# Substitutions in a nanobody against a CopG family protein

The target was a ribbon-helix-helix protein of the CopG family, from the Rhizobium/Agrobacterium group.

Target sequence: MHLAENDNAATLTLVTNEETVARYRALRKQLDVESDAELVDLALEARDHSSLRTAANATQTKMATSLSLTLPRETLATLAEERMRTGKSYEETIREALRMLASLALSEPAFTAIELAS

Starting nanobody (both chains numbered sequentially): EVQLLESGGGLVQAGDSLRLSCAASGRTLINQDKGWFRQAPGKEREFVAAIKYGGGSTYYADSVKGRFTISRDNAKNTVYLQMNSLKPEDTAIYYCAAVFIIGKTMYVPINNNDYWGQGTQVTVSS

Here is the predicted structure of the unmutated complex.
């Protein structure tokens, strides 16, 4: 670990498409999350649900838009492990994860949300 | 073909116990978070209990905490609802559903019957 404890996060800059940036912003608003980390962690959890895997993303997209995410070390480690396991770039993993979370959280009227008590 | 099948309902007296079963078929629903819901006559369907596939975390509506226990048997691809100390107010059709528990939010399908069983009646007489 080369970072001090106070510097246990880093900025990940993705070159992605406009649709992904728009989806990120819509999810931040809809879910009222406080950080990039919270949103990315929720998205990665949603991606792991097998029954959310629907039709392949219809890609007609210009990959020319930047999305900057400040992520803690544990989230970056999760992404690195996924890259080793799947061969997918961080951008591809996050883009797919955000699409899957959006299929739940922004898909009116397909799902309703219930907040669970811990 | 993907199906959820509830069983174990019946007529019982107040204070009795019942165990409901939800058998899943089809690979998508076998490895999925599950919830129990109920609908009494003239009322909206309400949440009862849920269980995550991985890790086994469980969640309950306040009205059933301490009386109902949700569990799963992965070898049988079945989720159970143990209902103890039944009350007449527990009378309802009980439904099993595939749900998506993401963080502290449960997403419940509204208009896709593929995620829902057909229900089992529980009637609790005084």
């Amino acid at each position: 670990m080369h970072l001090a404890e106070n510097d246990n996060a880093a900025t990940l800059t993705l070159v992605t498409n406009e649709e992904t940036v728009a989806r990120y912003r819509a999810l931040r608003k809809q879910l009222d999350v406080e950080s990039d980390a919270e949103l990315v962690d929720l998205a990665l959890e949603a991606r792991d649900h097998s029954s959310l895997r629907t039709a392949a993303n219809a890609t007609q997209t210009k990959m020319a838009t930047s999305l900057s995410l400040t992520l803690p070390r544990e989230t970056l480690a999760t992404l690195a492990e996924e890259r080793m396991r799947t061969g997918k770039s961080y951008e591809e993993t996050i883009r797919e994860a955000l699409r899957m979370l959006a299929s739940l959280a922004l898909s009116e009227p397909a799902f309703t949300a219930i907040e669970l008590a811990s | 073909e993907v199906q959820l099948l509830e069983s174990g309902g019946g007529l019982v007296q107040a204070g009795d116990s019942l165990r409901l079963s939800c058998a899943a078929s089809g690979r998508t629903l076998i490895n999925q978070d599950k919830g129990w819901f109920r609908q009494a006559p003239g009322k909206e369907r309400e949440f009862v209990a849920a269980i995550k596939y991985g890790g086994g975390s469980t969640y309950y509506a306040d009205s059933v905490k301490g009386r109902f226990t949700i569990s799963r048997d992965n070898a049988k691809n079945t989720v159970y609802l143990q209902m103890n100390s039944l009350k007449p107010e527990d009378t309802a059709i009980y439904y099993c559903a595939a749900v998506f528990i993401i963080g502290k939010t449960m997403y419940v399908p509204i208009n896709n019957n593929d995620y829902w069983g057909q229900g089992t009646q529980v009637t609790v007489s005084s």

All structures and binding changes described here were computed, not measured.

## Trial 1: Tyr59→Leu + Phe100→Ser

Predicted binding strength for the Tyr59→Leu + Phe100→Ser variant was lower than for the starting design. In the binder's CDR2, leucine preserved the tyrosine's contact with target Leu116. In CDR3, Phe100 had rested against target His49, Leu52, Leu104 and Phe111, whereas serine reached only Leu104. Binder Gln32 and Asp33 also lost hydrogen bonds to His49, and binder Ile101 lost contact with Leu116. Removing the ring probably hurt, although the substitutions were not separated.

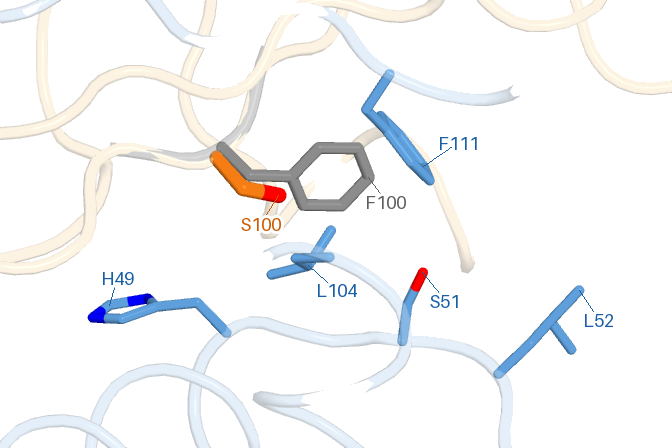
Phe100→Ser near target His49, Leu52, Leu104 and Phe111, with the old side chain gray, the new one orange and target residues blue. Each close-up shows one of several predicted models, with close polar atoms joined by dashes; the text follows the consensus of the predictions, so the two can differ.

## Trial 2: Gly103→Asp

As a variant of the starting design, Gly103→Asp was predicted to be a much weaker binder. The backbone of this CDR3 glycine had hydrogen-bonded to target Glu45, but the variant could not be placed reliably. An added side chain may have crowded this close approach, with repulsion between the carboxylates a possible further cost.

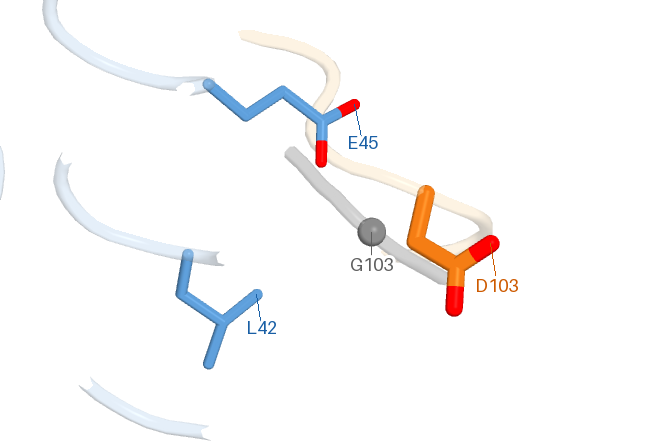
Gly103→Asp beside target Leu42 and Glu45.

## Trial 3: Asp33→Gly

With Asp33→Gly, the modelled complex seemed far more loosely bound. This CDR1 aspartate had hydrogen-bonded to target His49, and without it the binder's position became uncertain. That bond alone need not explain the decline, since glycine could also have loosened the loop.

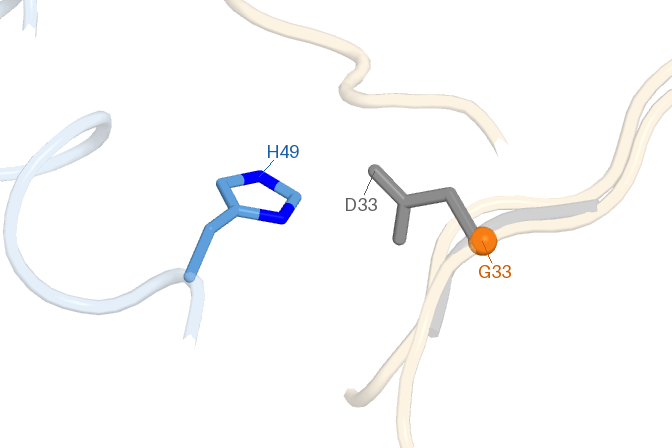
Asp33→Gly near target His49, laid onto the earlier design's pose.

## Trial 4: Gly103→Tyr

When Gly103→Tyr was introduced, predicted binding declined sharply. No dependable arrangement replaced the one in which glycine bonded to target Glu45. Because a neutral side chain fared poorly too, limited space or a need for glycine's backbone flexibility seemed a better explanation than charge alone.

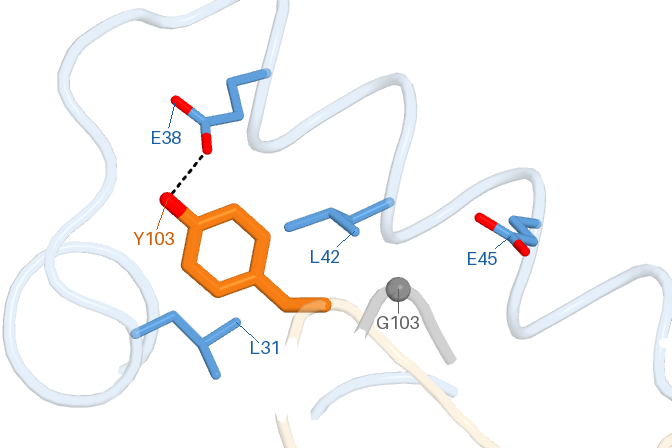
Gly103→Tyr among target Leu31, Glu38, Leu42 and Glu45.

## Trial 5: Ile101→Arg

Ile101→Arg made the nanobody bind far worse in the prediction. The CDR3 isoleucine had lain against target Leu116, while the variant's contacts could not be established. A long, charged side chain was presumably a poor partner for that leucine.

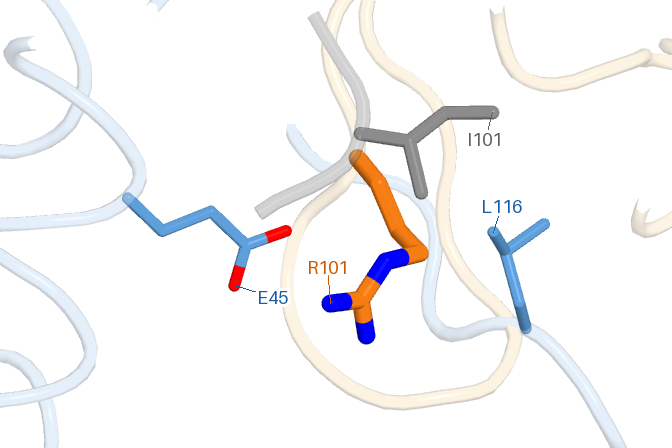
Ile101→Arg near target Glu45 and Leu116, laid onto the earlier design's pose.

## Trial 6: Phe100→Met + Val108→Ile

For Phe100→Met + Val108→Ile, expected binding got much worse, and no clear binding mode emerged. Methionine replaced the ring beside target His49 and Phe111 with a flexible chain. Isoleucine enlarged a CDR3 residue that had touched target Ile114 and paired backbone to backbone with Thr112. Both preserved hydrophobicity, so shape may have mattered at either site.

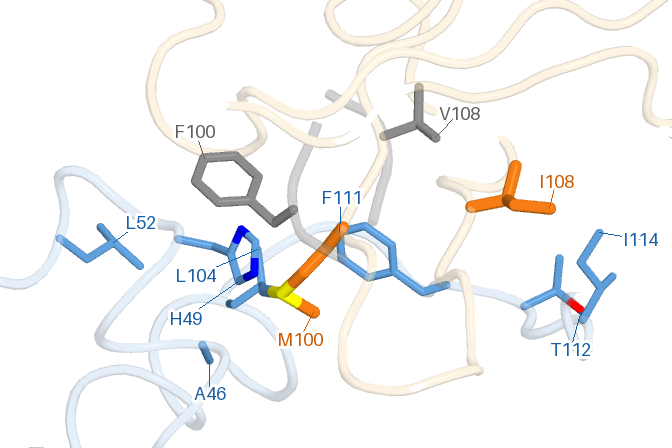
Phe100→Met + Val108→Ile near target His49, Leu52, Phe111, Thr112 and Ile114.

## Trial 7: Phe100→His

Computed binding strength for the Phe100→His variant was higher than for the starting design. Histidine kept the contacts with target His49, Leu52, Leu104 and Phe111 and added a hydrogen bond to His49. A flat ring with polar nitrogens apparently suited this partly polar pocket. Binder Gln32 and Asp33 lost their own bonds to His49, suggesting that Asp33 had mattered for more than that bond. This variant became the best design so far.

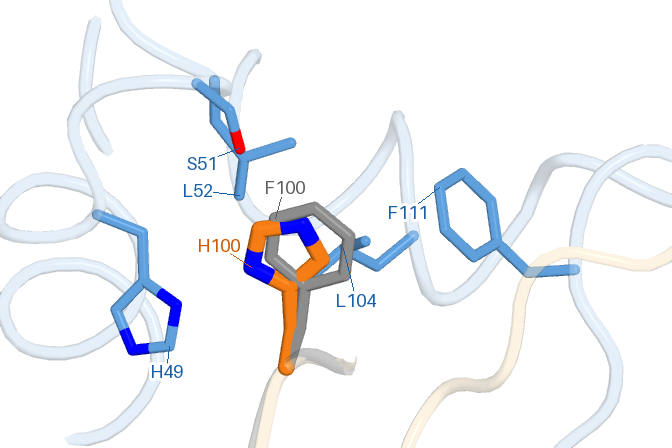
Phe100→His among target His49, Ser51, Leu52, Leu104 and Phe111.

## Trial 8: Tyr107→Glu + Ile110→Leu

As a variant of the best design so far, Tyr107→Glu + Ile110→Leu was a much weaker predicted binder, with no settled placement. In CDR3, Tyr107 had covered target Leu104, Ala105, Phe111 and Ala113, a nonpolar patch seemingly ill suited to glutamate. Binder Ile110 had lain along target residues 109 to 112, bonding to the Ala110 backbone, so its altered branching could also have contributed.

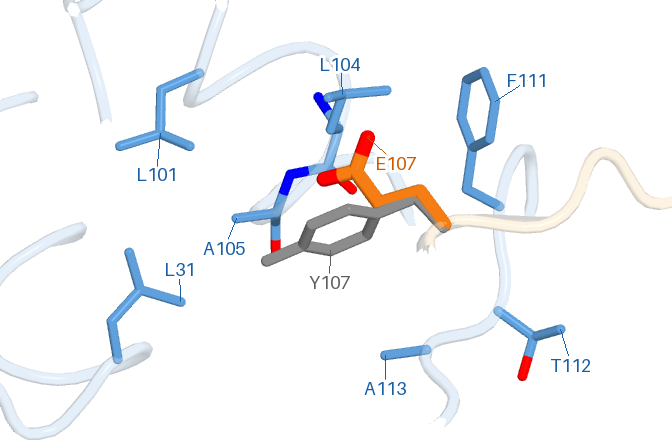
Tyr107→Glu near target Leu104, Ala105, Phe111 and Ala113, laid onto the earlier design's pose.

## Trial 9: His100→Asp

With His100→Asp, the predicted complex was much less tightly bound. Aspartate still touched target Leu52 and Leu104 but lost Phe111 and all contact with His49. Binder Asp33 regained its bond to His49, while binder Ile110 lost contact with target Pro109. Polarity without a ring appeared insufficient, particularly with a charge placed beside leucines.

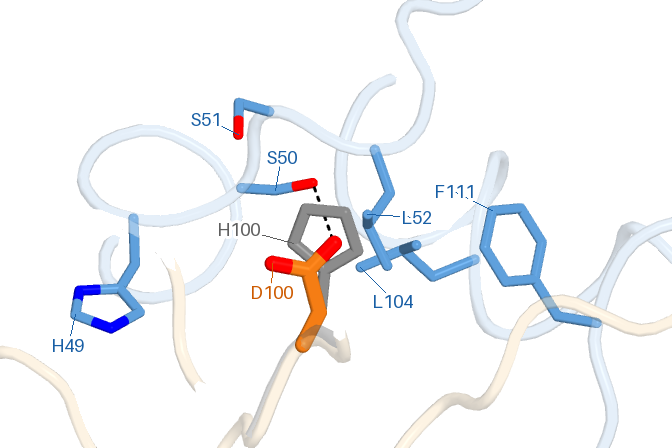
His100→Asp near target His49, Leu52, Leu104 and Phe111.

## Trial 10: Ile101→Val + Gly103→Met

When Ile101→Val + Gly103→Met entered the best design so far, computed binding fell steeply and the interface became uncertain. Valine shortened the side chain that had met target Leu116, and methionine added bulk beside target Glu45. The result fitted the earlier replacements of Gly103, though valine's share was unknown.

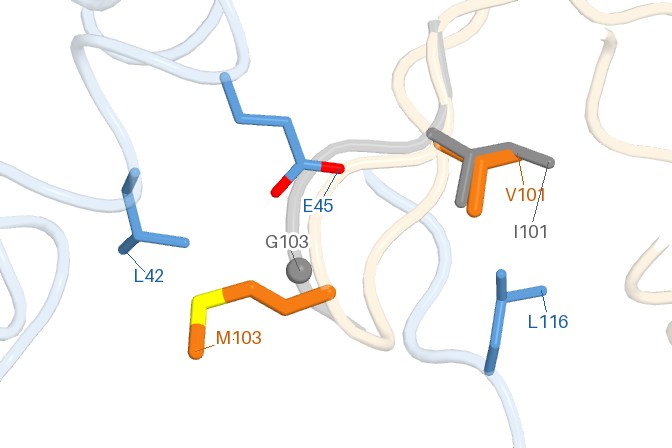
Ile101→Val + Gly103→Met near target Leu42, Glu45 and Leu116, laid onto the earlier design's pose.

## Trial 11: Asn31→Asp

Asn31→Asp made little difference to predicted binding. Neither residue at this CDR1 position touched the target consistently, which probably explained why the added charge was tolerated. The substitution was not retained at this step.

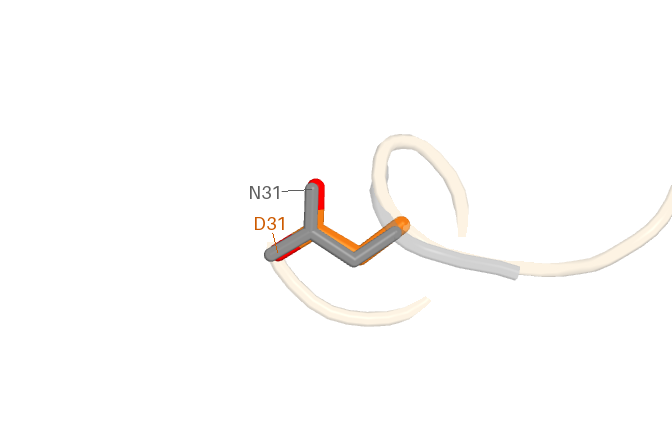
Asn31→Asp, with no target residue close enough to be drawn.

## Trial 12: Tyr59→Ser + Tyr107→Trp

As for Tyr59→Ser + Tyr107→Trp, modelled binding got far worse, leaving no trustworthy picture of the complex. Serine removed the ring that had met target Leu116, while tryptophan enlarged the one lying over target Leu104 and Phe111. Lost contact, crowding or both could have been responsible.

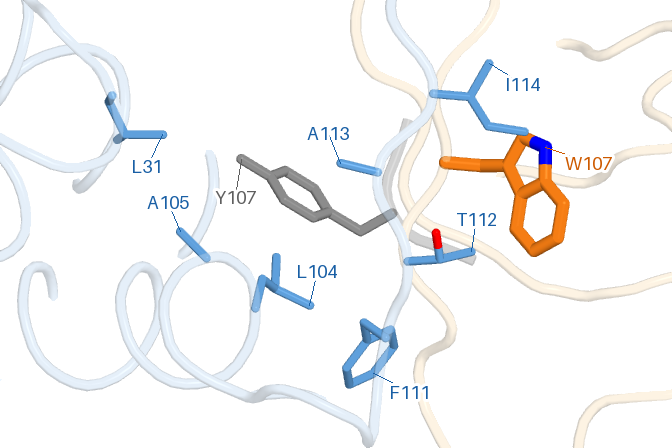
Tyr107→Trp near target Leu104, Ala105, Phe111 and Ala113, laid onto the earlier design's pose.

## Trial 13: Met106→Lys + Tyr107→Arg + Pro109→Val

Expected binding strength for Met106→Lys + Tyr107→Arg + Pro109→Val was far below that of the best design so far. In CDR3, Met106 had paired with the backbone of target Ile114 and touched Ile114 and Leu116, while Tyr107 and Pro109 both met target Phe111. The variant could not be positioned with confidence. Charges on nonpolar surfaces and the loss of proline's rigidity were both plausible causes.

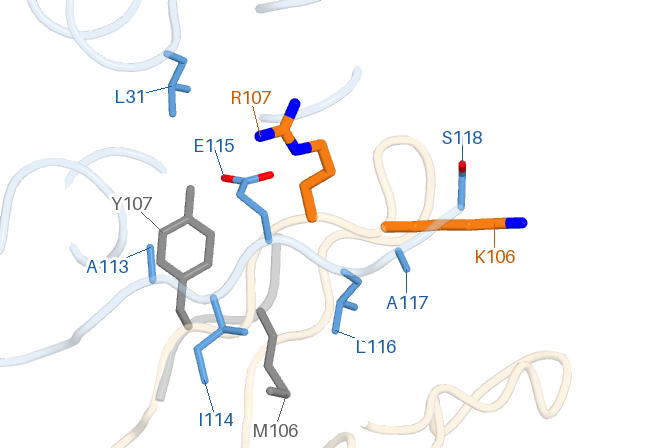
Met106→Lys + Tyr107→Arg near target Ala113, Ile114 and Leu116, laid onto the earlier design's pose.

## Trial 14: Ile102→Ala + Thr105→Val

The Ile102→Ala + Thr105→Val variant was computed to be a much weaker binder, and its contacts were unresolved. In CDR3, Ile102 had nestled among target Leu42, Glu45, Ala46, His49 and Leu104, a space that alanine would probably underfill. Binder Thr105 had touched target Ala113 and hydrogen-bonded to Glu115, and valine lacked its hydroxyl. Either loss might have mattered.

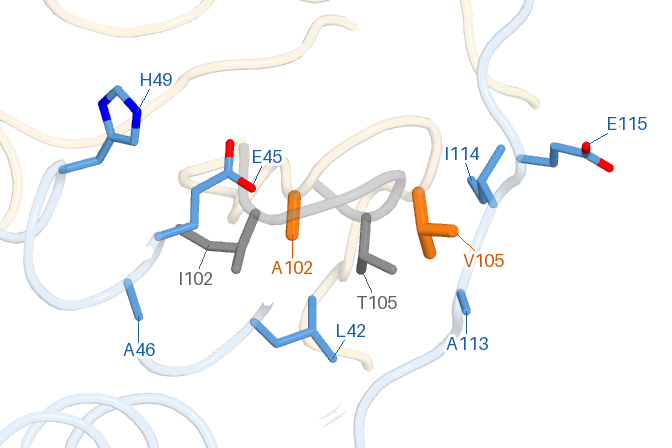
Ile102→Ala + Thr105→Val near target Leu42, Ala46, His49, Ala113 and Glu115.

## Trial 15: Ile101→Pro + Ile102→His

With Ile101→Pro + Ile102→His, the complex was predicted to be far more loosely bound, and its geometry was unclear. Proline restricted the backbone where isoleucine had met target Leu116. Histidine brought a polar ring to the site between target Leu42 and Leu104. Either could have disturbed the fit of CDR3.

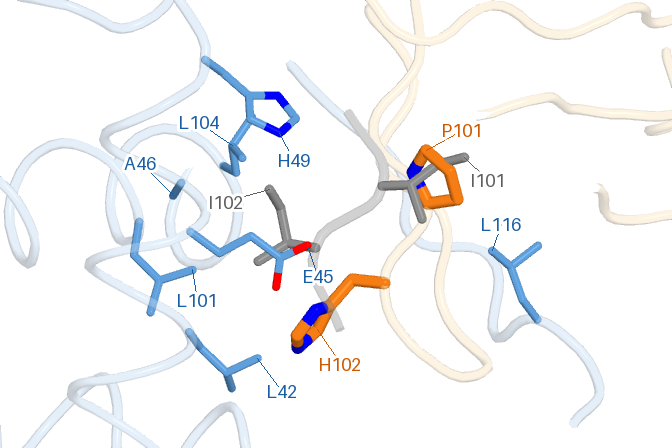
Ile101→Pro + Ile102→His near target Leu42, His49, Leu104 and Leu116, laid onto the earlier design's pose.

## Trial 16: Lys104→Arg + Thr105→Arg + Ile110→Gln

When Lys104→Arg + Thr105→Arg + Ile110→Gln was introduced, predicted binding improved. In CDR3, Arg104 preserved lysine's backbone pairing with target Leu116. Binder Arg105 gave up target Ala113 but formed a salt bridge with Glu115 and reached Leu31, hydrogen-bonding to its backbone. Binder Gln110 kept the backbone bond to target Ala110 and the contacts with Phe111 and Thr112, lost Pro109, and added a hydrogen bond to Thr112.

The longer polar side chains appeared to find new partners without disturbing the backbone pairing, though none could be credited individually. All three were carried forward.

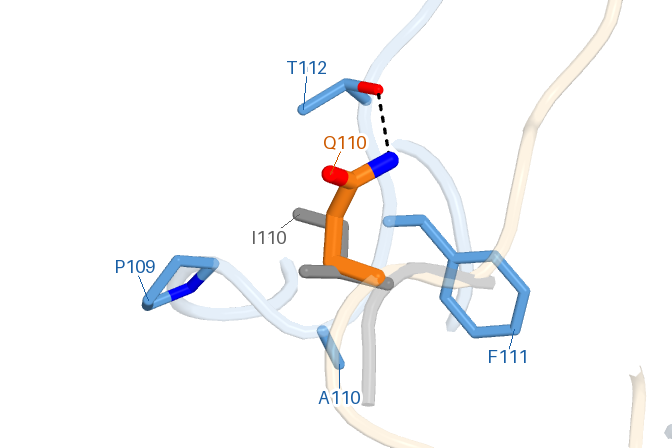
Ile110→Gln beside target Pro109, Ala110, Phe111 and Thr112.

## Trial 17: Gln32→Asp + Arg105→Asn

Gln32→Asp + Arg105→Asn made the best design so far bind worse in the model. In CDR1, Asp32 turned a glancing contact with target Ser51 into a hydrogen bond. Binder Asn105, however, only brushed the target, losing the Glu115 salt bridge and the bond to Leu31. Binder Ile102 also lost contact with target His49 and Leu104. These losses seemingly outweighed the new bond.

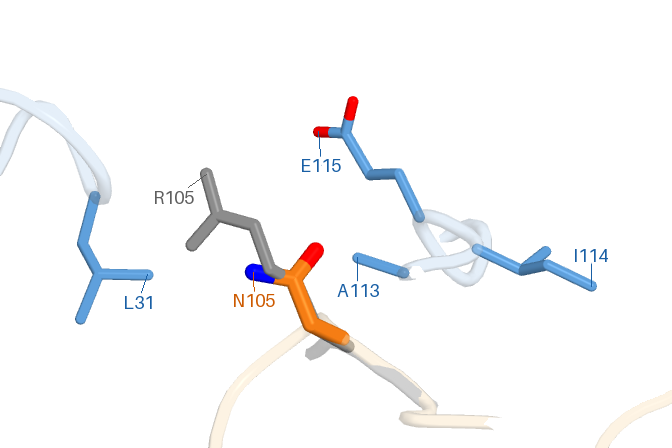
Arg105→Asn near target Leu31, Ala113, Ile114 and Glu115.

## Trial 18: Asn31→Asp + Gly54→Arg

For Asn31→Asp + Gly54→Arg, predicted binding got better. Binder position 31 again made no lasting contact. In CDR2, where glycine had made none either, Arg54 lay against target Asp48. Their opposite charges were complementary, although no salt bridge was seen. Because Asn31→Asp alone had been neutral in an earlier design, arginine was the likelier source of the gain. Both were kept.

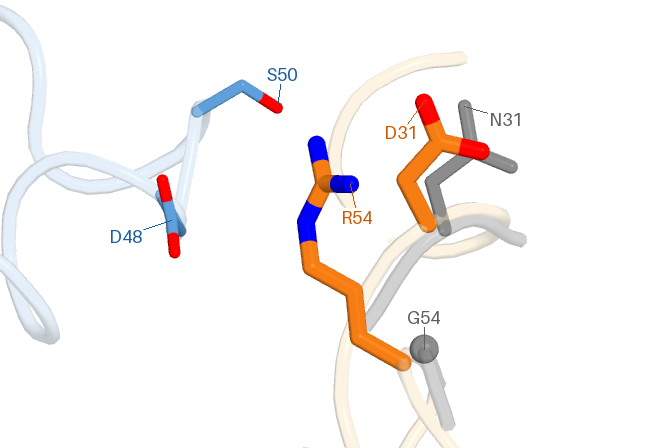
Asn31→Asp + Gly54→Arg, with target Asp48 and Ser50.

## The resulting design

The best design overall carried Asn31→Asp + Gly54→Arg + Phe100→His + Lys104→Arg + Thr105→Arg + Ile110→Gln. It was predicted to bind far better than the starting nanobody, through a confidently modelled interface.

Final sequence: EVQLLESGGGLVQAGDSLRLSCAASGRTLIDQDKGWFRQAPGKEREFVAAIKYRGGSTYYADSVKGRFTISRDNAKNTVYLQMNSLKPEDTAIYYCAAVHIIGRRMYVPQNNNDYWGQGTQVTVSS

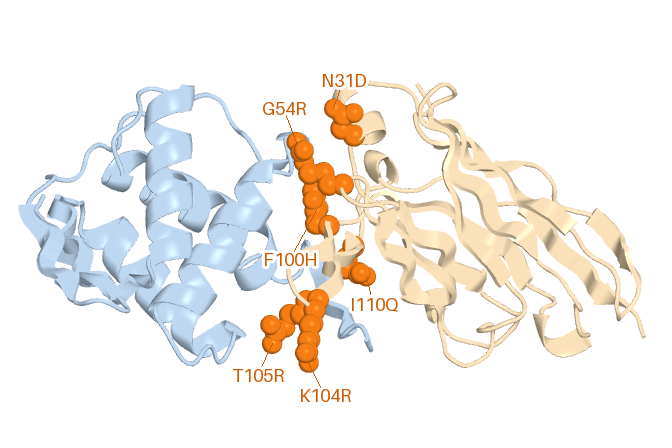
The whole final complex, with the target pale blue, the binder pale orange and side chains that differ from the start as orange spheres.

## What the target wants from a binder

The predictions favored an interface carried by CDR3, with binder residues 104, 106, 108 and 110 pairing backbone to backbone along the target's C-terminal strand and its flanks. Nonpolar contacts accompanied this pairing: binder Ile102 met the target's helices, Tyr107 and Pro109 met target Phe111, and Phe47, Tyr59, Ile101 and Met106 gathered around target Leu116.

At binder position 100, the predictions favored a ring, preferably histidine, which could also bond to target His49. They also favored long polar side chains with partners in reach: Arg105 by target Glu115, Gln110 by target Thr112 and Arg54 by target Asp48. The evidence for these came from combined substitutions.

The changes to avoid were adding a side chain at binder Gly103, replacing Asp33 with glycine, and putting charge at the nonpolar contacts of positions 100 and 101. Variants altering Ile102 or Tyr107 also had much weaker predicted binding, though always alongside other substitutions.